Reshaping a minibinder against EutR

The starting design was a 70-residue minibinder that rested its first and third helices against the AraC/XylS-type helix-turn-helix domain of EutR, a transcriptional activator from Salmonella typhimurium.

Target: SRAREYVLENMSEPLTVLDLCNQLHVSRRTLQNAFHAILGIGPNAWLKRIRLNAVRRELISPWSQSATVKDAAMQWGFWHLGQFATDYQQLFAEKPSLTLHQ

Starting binder: DDDDDDFDEDKKLLKAFRNRFDELLLNGDGKKAEKFIKEVLEYAKKGSPKFKKYVKIVVYIFRLFAKLLR

Backbone model:
Amino acid sequence: SRAREYVLENMSEPLTVLDLCNQLHVSRRTLQNAFHAILGIGPNAWLKRIRLNAVRRELISPWSQSATVKDAAMQWGFWHLGQFATDYQQLFAEKPSLTLHQ
Amino acid sequence: DDDDDDFDEDKKLLKAFRNRFDELLLNGDGKKAEKFIKEVLEYAKKGSPKFKKYVKIVVYIFRLFAKLLR
């Protein structure tokens, strides 16, 4: 549902670009410029990499709370699973199902 | 042209920062992350006020997410 999707996007990883701007007292433009200058990618792209890493850590854990790739991805705010799998494979050079079934 | 010379040195350093940043994010070692942050901040003291401001912004955010990825 909409409420569940909002919670998964915000509560498991509650910091958004807006939250970061508010905490740092900087504009969205300044945050974007800083990330591009220092990291070579924008803050949204960086946050996605953080969430992908969180999913991977859950998938490799022998005590994983998630039974499926879908559950782990949704917990970290990925509800479009096709795009998630593409982004995951681009970052980690393996499919998330392979990571889970190791 | 002067910008190109300055950017060449900064580009090599920034590439090293980005590669190290990615490695630390993937491995999640808090001691190595804090050591890296101190090195980046020390280098930034020699940079322009704009560079120092941007480095401080990125470091602040990196520390927040290092806590989340333990």
């Amino acid at each position: 549902s909409r409420a569940r999707e909002y919670v998964l996007e915000n509560m498991s990883e509650p910091l958004t670009v807006l939250d970061l701007c508010n905490q740092l007292h900087v504009s969205r433009r300044t945050l974007q410029n800083a990330f591009h200058a220092i990291l070579g990618i924008g803050p949204n792209a960086w946050l996605k990499r953080i969430r992908l890493n969180a999913v991977r850590r859950e998938l490799i854990s022998p005590w994983s709370q998630s039974a499926t790739v879908k559950d782990a991805a949704m917990q970290w705010g990925f509800w479009h699973l096709g795009q998630f799998a593409t982004d995951y494979q681009q970052l980690f050079a393996e499919k998330p199902s392979l990571t889970l079934h190791q | 042209d002067d910008d190109d010379d300055d950017f060449d040195e900064d580009k090599k350093l920034l590439k090293a920062f980005r590669n190290r940043f990615d490695e630390l994010l993937l491995n999640g070692d808090g001691k190595k992350a804090e050591k890296f942050i101190k090195e980046v901040l020390e280098y930034a003291k020699k940079g322009s006020p704009k560079f120092k401001k941007y480095v401080k912004i990125v470091v602040y955010i990196f520390r927040l997410f290092a806590k989340l990825l333990r």

The binder's L14, F21, F51, Y54, V55, I57 and V58 gathered around the target's A34 to L39 stretch, where its R18 hydrogen-bonded to the backbone. Binder I61 and F65 lay against a hydrophobic patch including target W46, and binder D22 formed a salt bridge with target R49. All structures and binding effects here are computed estimates that only experiments could confirm. Each candidate was built from and compared with the parent, the best design up to that point.

Judged against the parent, V55A with I57L was predicted to diminish binding. Both third-helix positions kept their target partners, I38 and A34 respectively. A smaller alanine or a differently branched leucine may have fitted less snugly, but the pair could not be separated.

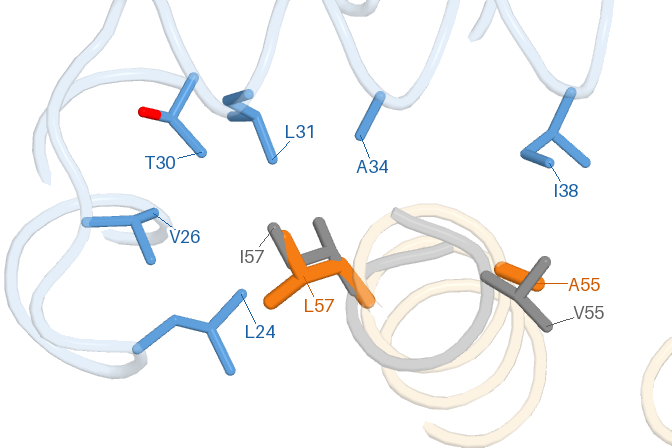
V55A and I57L near target A34 and I38, with old side chains in gray, new ones in orange and target residues in blue. Throughout, dashed lines are the polar contacts of just the one model drawn; the text goes by what most predictions agree on, which may be fewer bonds.

The predicted interface for F65G with L68R was far worse than the parent's, and the binder had no reliable placement. Its F65 had covered target L15, W46, L47 and I50, while L68 had no consistent partner. Glycine removes that cover and tends to destabilize helices, though the arginine may also have contributed.

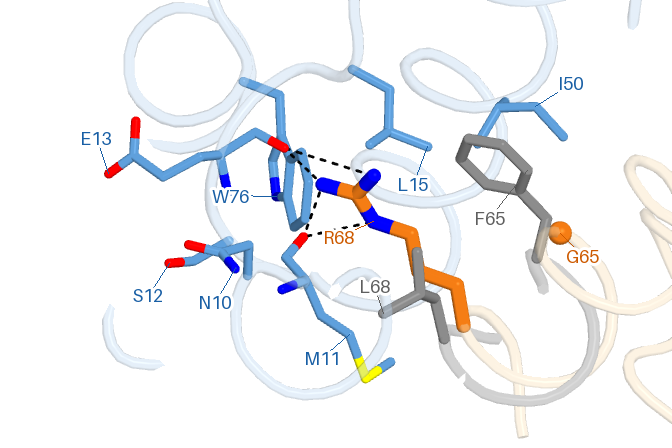
F65G and L68R near target M11, L15 and I50.

With Y54I in place, modelled binding was far weaker, again without a dependable pose. The tyrosine had spanned target N33, A34, A37 and I38, a helical surface that a short, branched side chain probably could not cover in the same way.

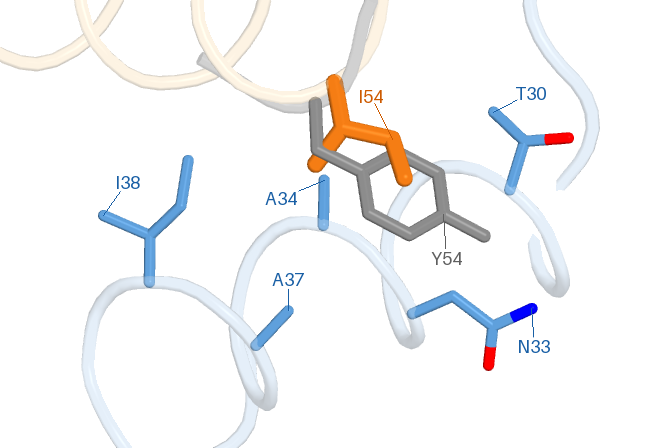
Y54I beside target N33, A34, A37 and I38.

L26Y was predicted to improve binding, and this candidate became the parent. Leucine and tyrosine both leaned on target F92 from the binder's first helix, so the contacts alone did not explain the gain.

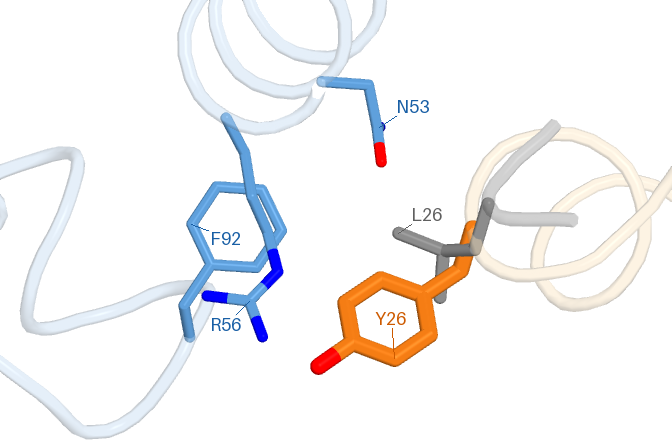
L26Y near target N53, R56 and F92.

Y60G gave a worse computed interface. In the parent, Y60 hydrogen-bonded to target Q23 and rested on target L24. Glycine only grazed L24, so the swap likely cost both polar and hydrophobic contact.

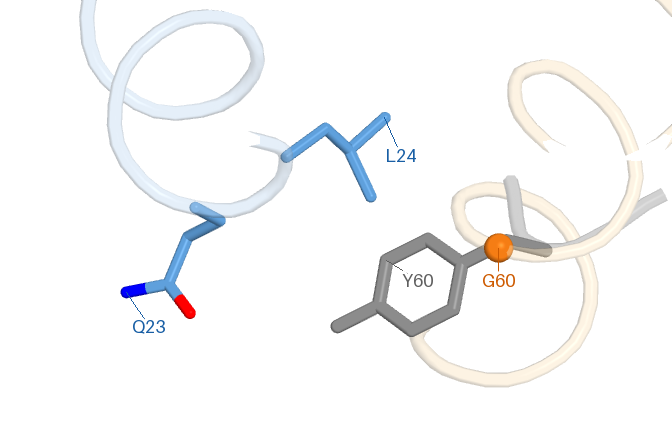
Y60G beside target Q23 and L24.

With Y26F and Y54F together, expected binding was far weaker. Each swap removed a hydroxyl. Binder position 26 moved from target F92 to N53, while F54 kept all the tyrosine's partners. The contacts did not account for so large a drop, and neither swap was tested alone.

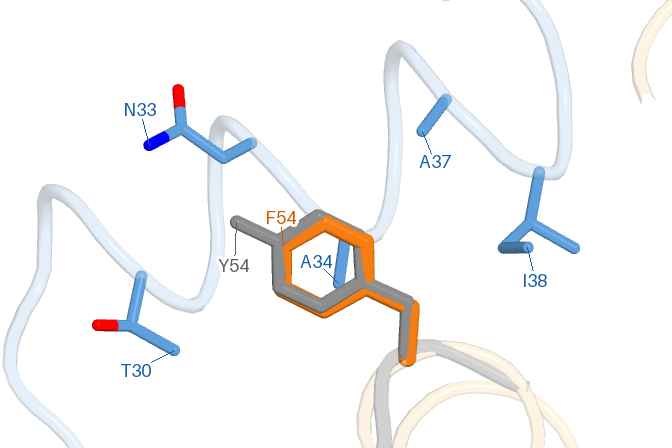
Y54F beside target N33, A34, A37 and I38.

Y26I left predicted binding essentially unchanged, so the tyrosine stayed. Isoleucine still met target F92, and the binder's L25 picked up target R49 and a backbone hydrogen bond to N53. Position 26 apparently needed neither a ring nor a hydroxyl, which hinted that Y54F had been the costlier half of the previous pair.

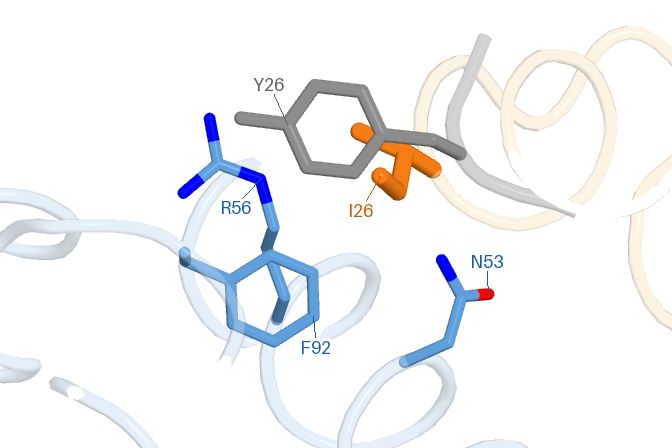
Y26I near target N53, R56 and F92.

The interface for F7Y with L69M was computed to be worse. Binder position 7 lost its hold on target A37. Near the other end of the chain, M69 traded leucine's packing against target R57 for a backbone hydrogen bond to it and contact with N53. The new contacts evidently did not offset the losses.

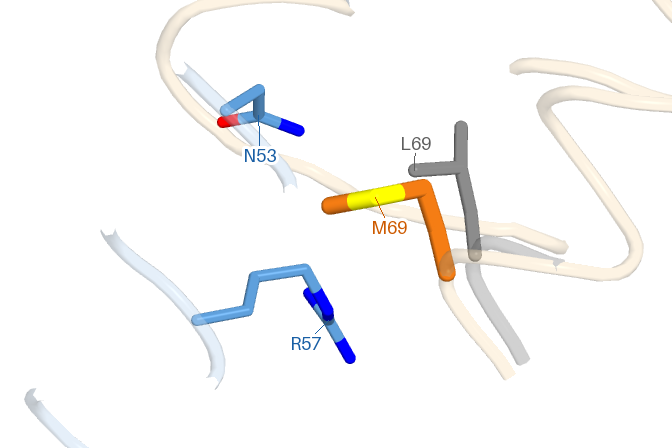
L69M beside target N53 and R57.

With L68E, modelled binding was weaker. The leucine had no regular partner, whereas glutamate touched target V7, and the binder's Y60 lost its hydrogen bond to target Q23. Setting a charge against a hydrophobic side chain may have been unfavorable.

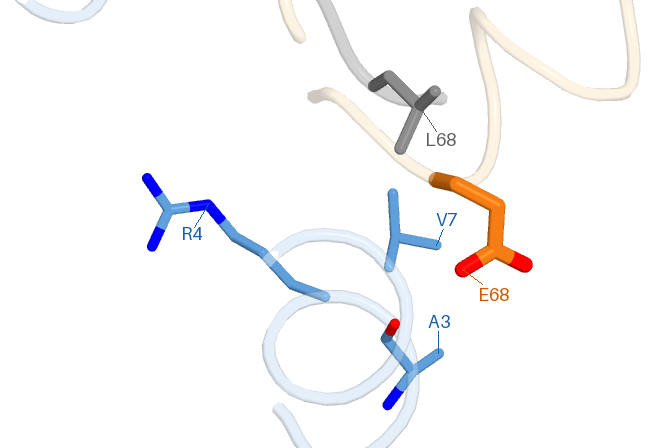
L68E near target A3, R4 and V7.

F17I made no real difference to predicted binding and was not kept. The first-helix phenylalanine had no stable target contact, and isoleucine only brushed target I38. The binder's D22 lost its salt bridge while packing grew elsewhere, perhaps an even trade.

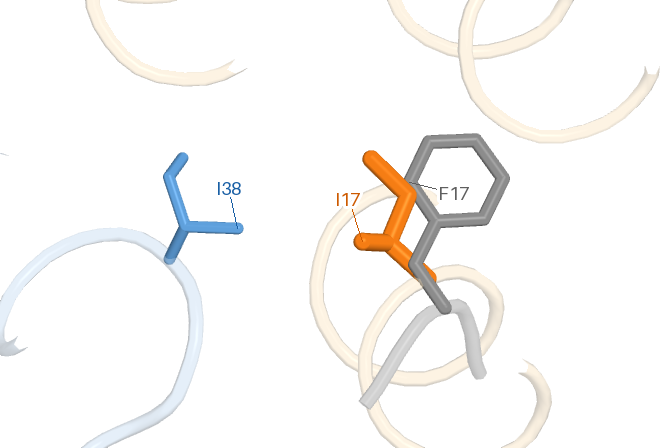
F17I near target I38.

Y54A produced a far worse computed interface. Alanine still touched target A34 and I38 but no longer reached N33 or A37. As with isoleucine, a smaller side chain seemed unable to replace the tyrosine.

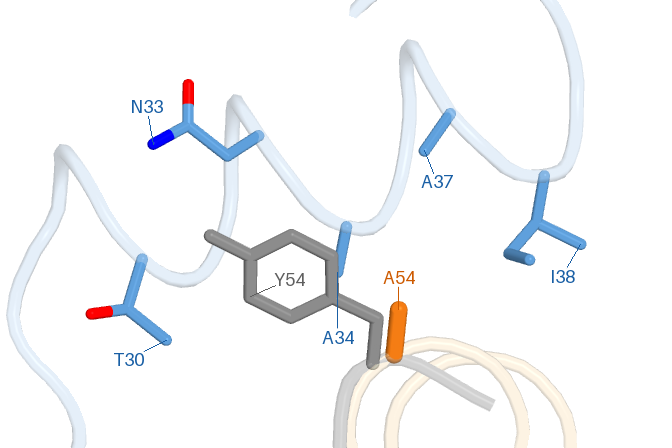
Y54A beside target N33, A34, A37 and I38.

With F7V and F65L, expected binding was weaker. Valine lost the contact with target A37, and leucine lay on target W46 where the parent's F65 had lain on I50. Either smaller side chain could have left hydrophobic surface uncovered.

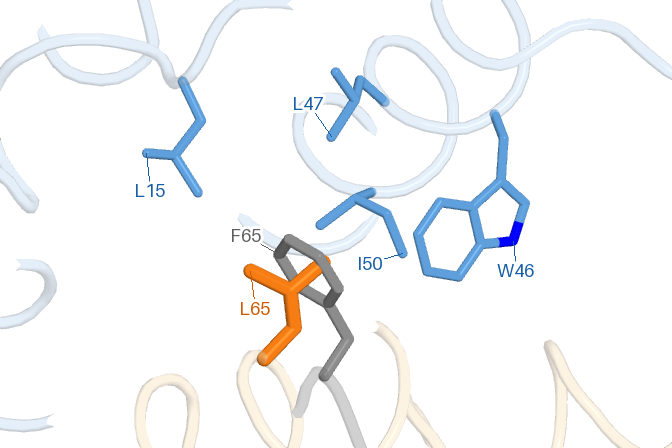
F65L near target L15, W46, L47 and I50.

R18L was predicted to diminish binding sharply, and no trustworthy pose emerged. The parent's arginine hydrogen-bonded to the backbone of target H36, A37 and I38 and lay against I38, L39 and G40. Carbonyls at the end of a helix are good partners for a positively charged hydrogen-bond donor, and leucine probably failed because it cannot play that role.

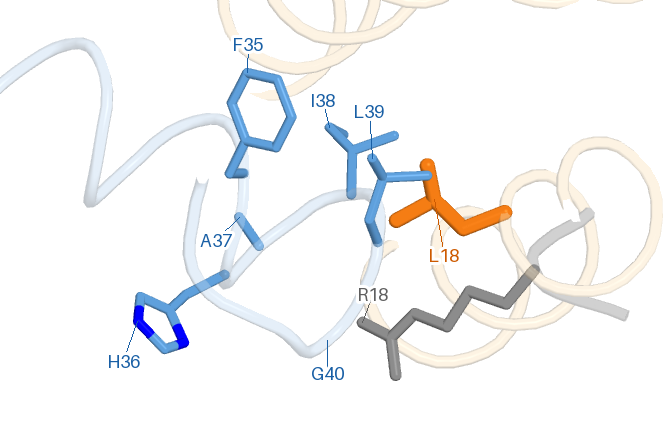
R18L near target H36 through G40, with the variant laid onto the earlier design's pose.

The modelled interface for F7I with L64F was worse. Isoleucine kept only a faint contact with target A37, while F64 settled on target L15, which leucine had merely skimmed. Every candidate that replaced binder F7 loosened the A37 contact, but each carried a second swap, so the cause stayed uncertain.

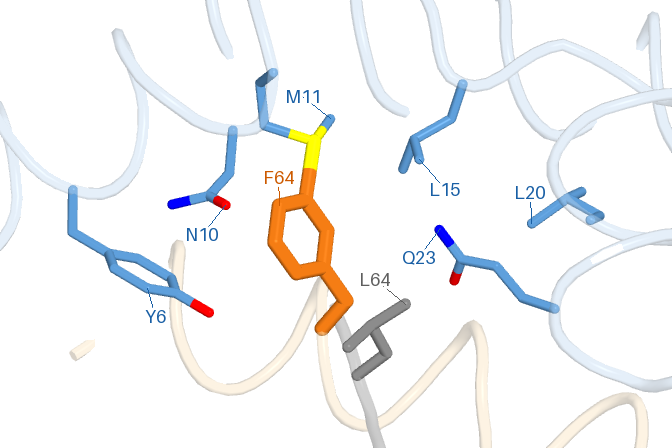
L64F near target L15, L20 and Q23.

With N27S and V58I, predicted binding was stronger, and both were carried forward. Binder loop position 27 made no lasting target contact before or after. I58 kept valine's partners, target F35, I38 and L39, and added A34, while the binder's F21 gained target W46 and its Y26 moved from target F92 to I50. One extra carbon plausibly filled the site better, though an indirect effect of the serine could not be excluded.

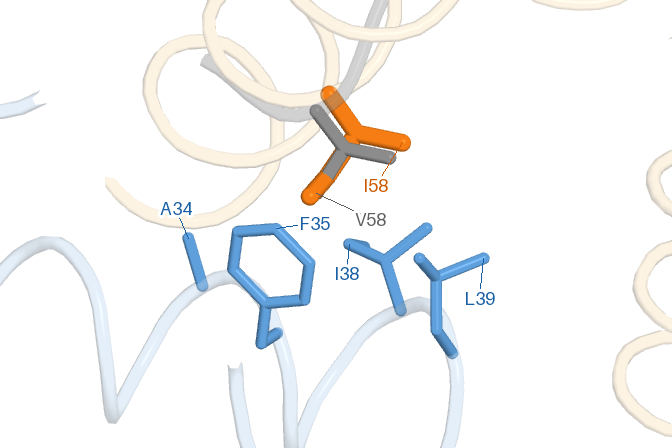
V58I beside target A34, F35, I38 and L39.

F21L with V55Y was predicted to weaken binding greatly, leaving the pose unresolved. The binder's F21 had touched target L39 and W46, and its V55 had touched target I38. A bulky tyrosine may have crowded that closely packed area, or leucine may have fitted poorly at 21.

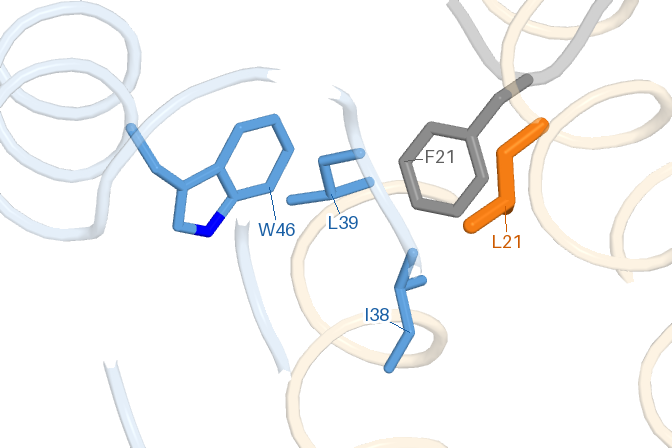
F21L near target I38, L39 and W46.

D22Q with I58M gave a worse computed interface and a shifted pose. Neutral glutamine lost the salt bridge to target R49, and flexible methionine kept only target I38 among isoleucine's partners. The F17I candidate had shed that bridge without a net penalty, so poorer packing at binder position 58 was a reasonable but unproven suspect.

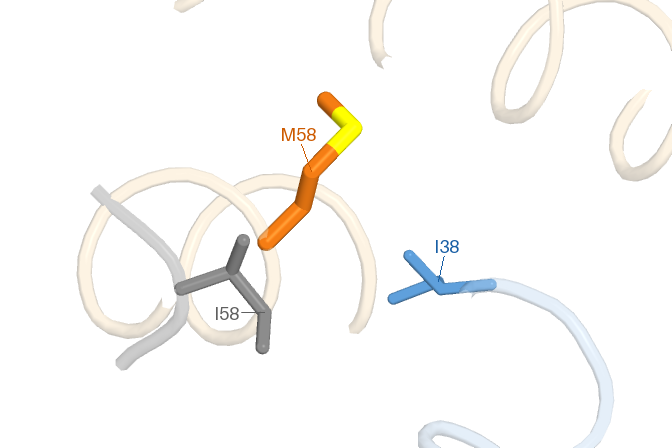
I58M beside target I38, with the old binder laid onto the new pose.

With F17I and F21Q, modelled binding was stronger, and both were kept. Binder position 17 stayed on target I38. Q21 exchanged phenylalanine's packing for hydrogen bonds to target W46 and R49, both of which can donate to an amide oxygen. The binder's F62 now covered target L39 and W46, although its F65 lost target L15 and I50. F17I alone had been neutral in an earlier parent, which pointed toward the glutamine or the combination.

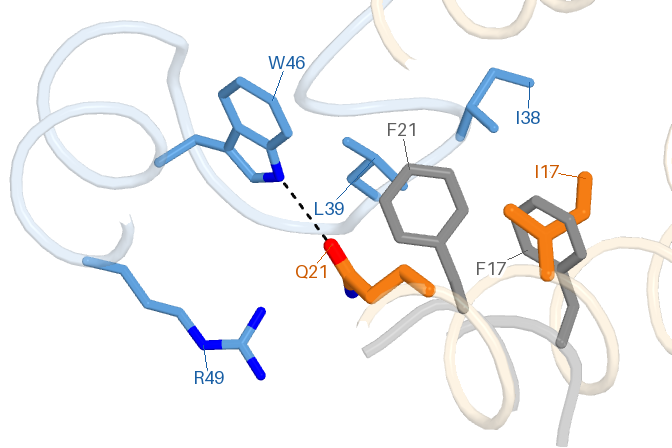
F17I and F21Q near target I38, L39, W46 and R49.

That candidate was the best overall, carrying F17I, F21Q, L26Y, N27S and V58I. It had a confidently modelled interface and was predicted to bind far better than the starting design.

Final binder: DDDDDDFDEDKKLLKAIRNRQDELLYSGDGKKAEKFIKEVLEYAKKGSPKFKKYVKIIVYIFRLFAKLLR

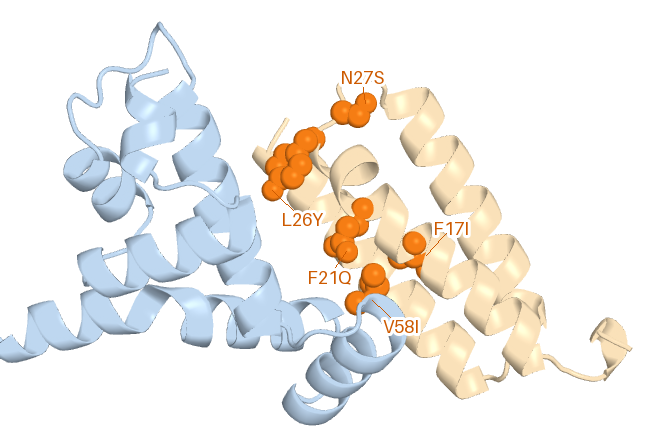
The final complex, with the target in pale blue, the binder in pale orange and side chains that differ from the start as orange spheres.

The predictions favor a binder that surrounds the target's A34 to L39 stretch with close hydrophobic packing, with tyrosine at binder position 54, a branched side chain such as isoleucine at 58, and arginine at 18 to engage the backbone. They also favor tyrosine at binder position 60 for target Q23 and L24, and large hydrophobic side chains at 61, 62 and 65 around target W46. Polar partners appear to suit target W46 and R49, supplied here by binder Q21 and D22, while binder position 26 did comparably with tyrosine or isoleucine. The clearest things to avoid are shrinking Y54, removing R18's hydrogen bonds, glycine at 60 and glutamate at 68. Paired swaps add more tentative warnings against replacing F7, shrinking F65, adding bulk at 55 or using methionine at 58.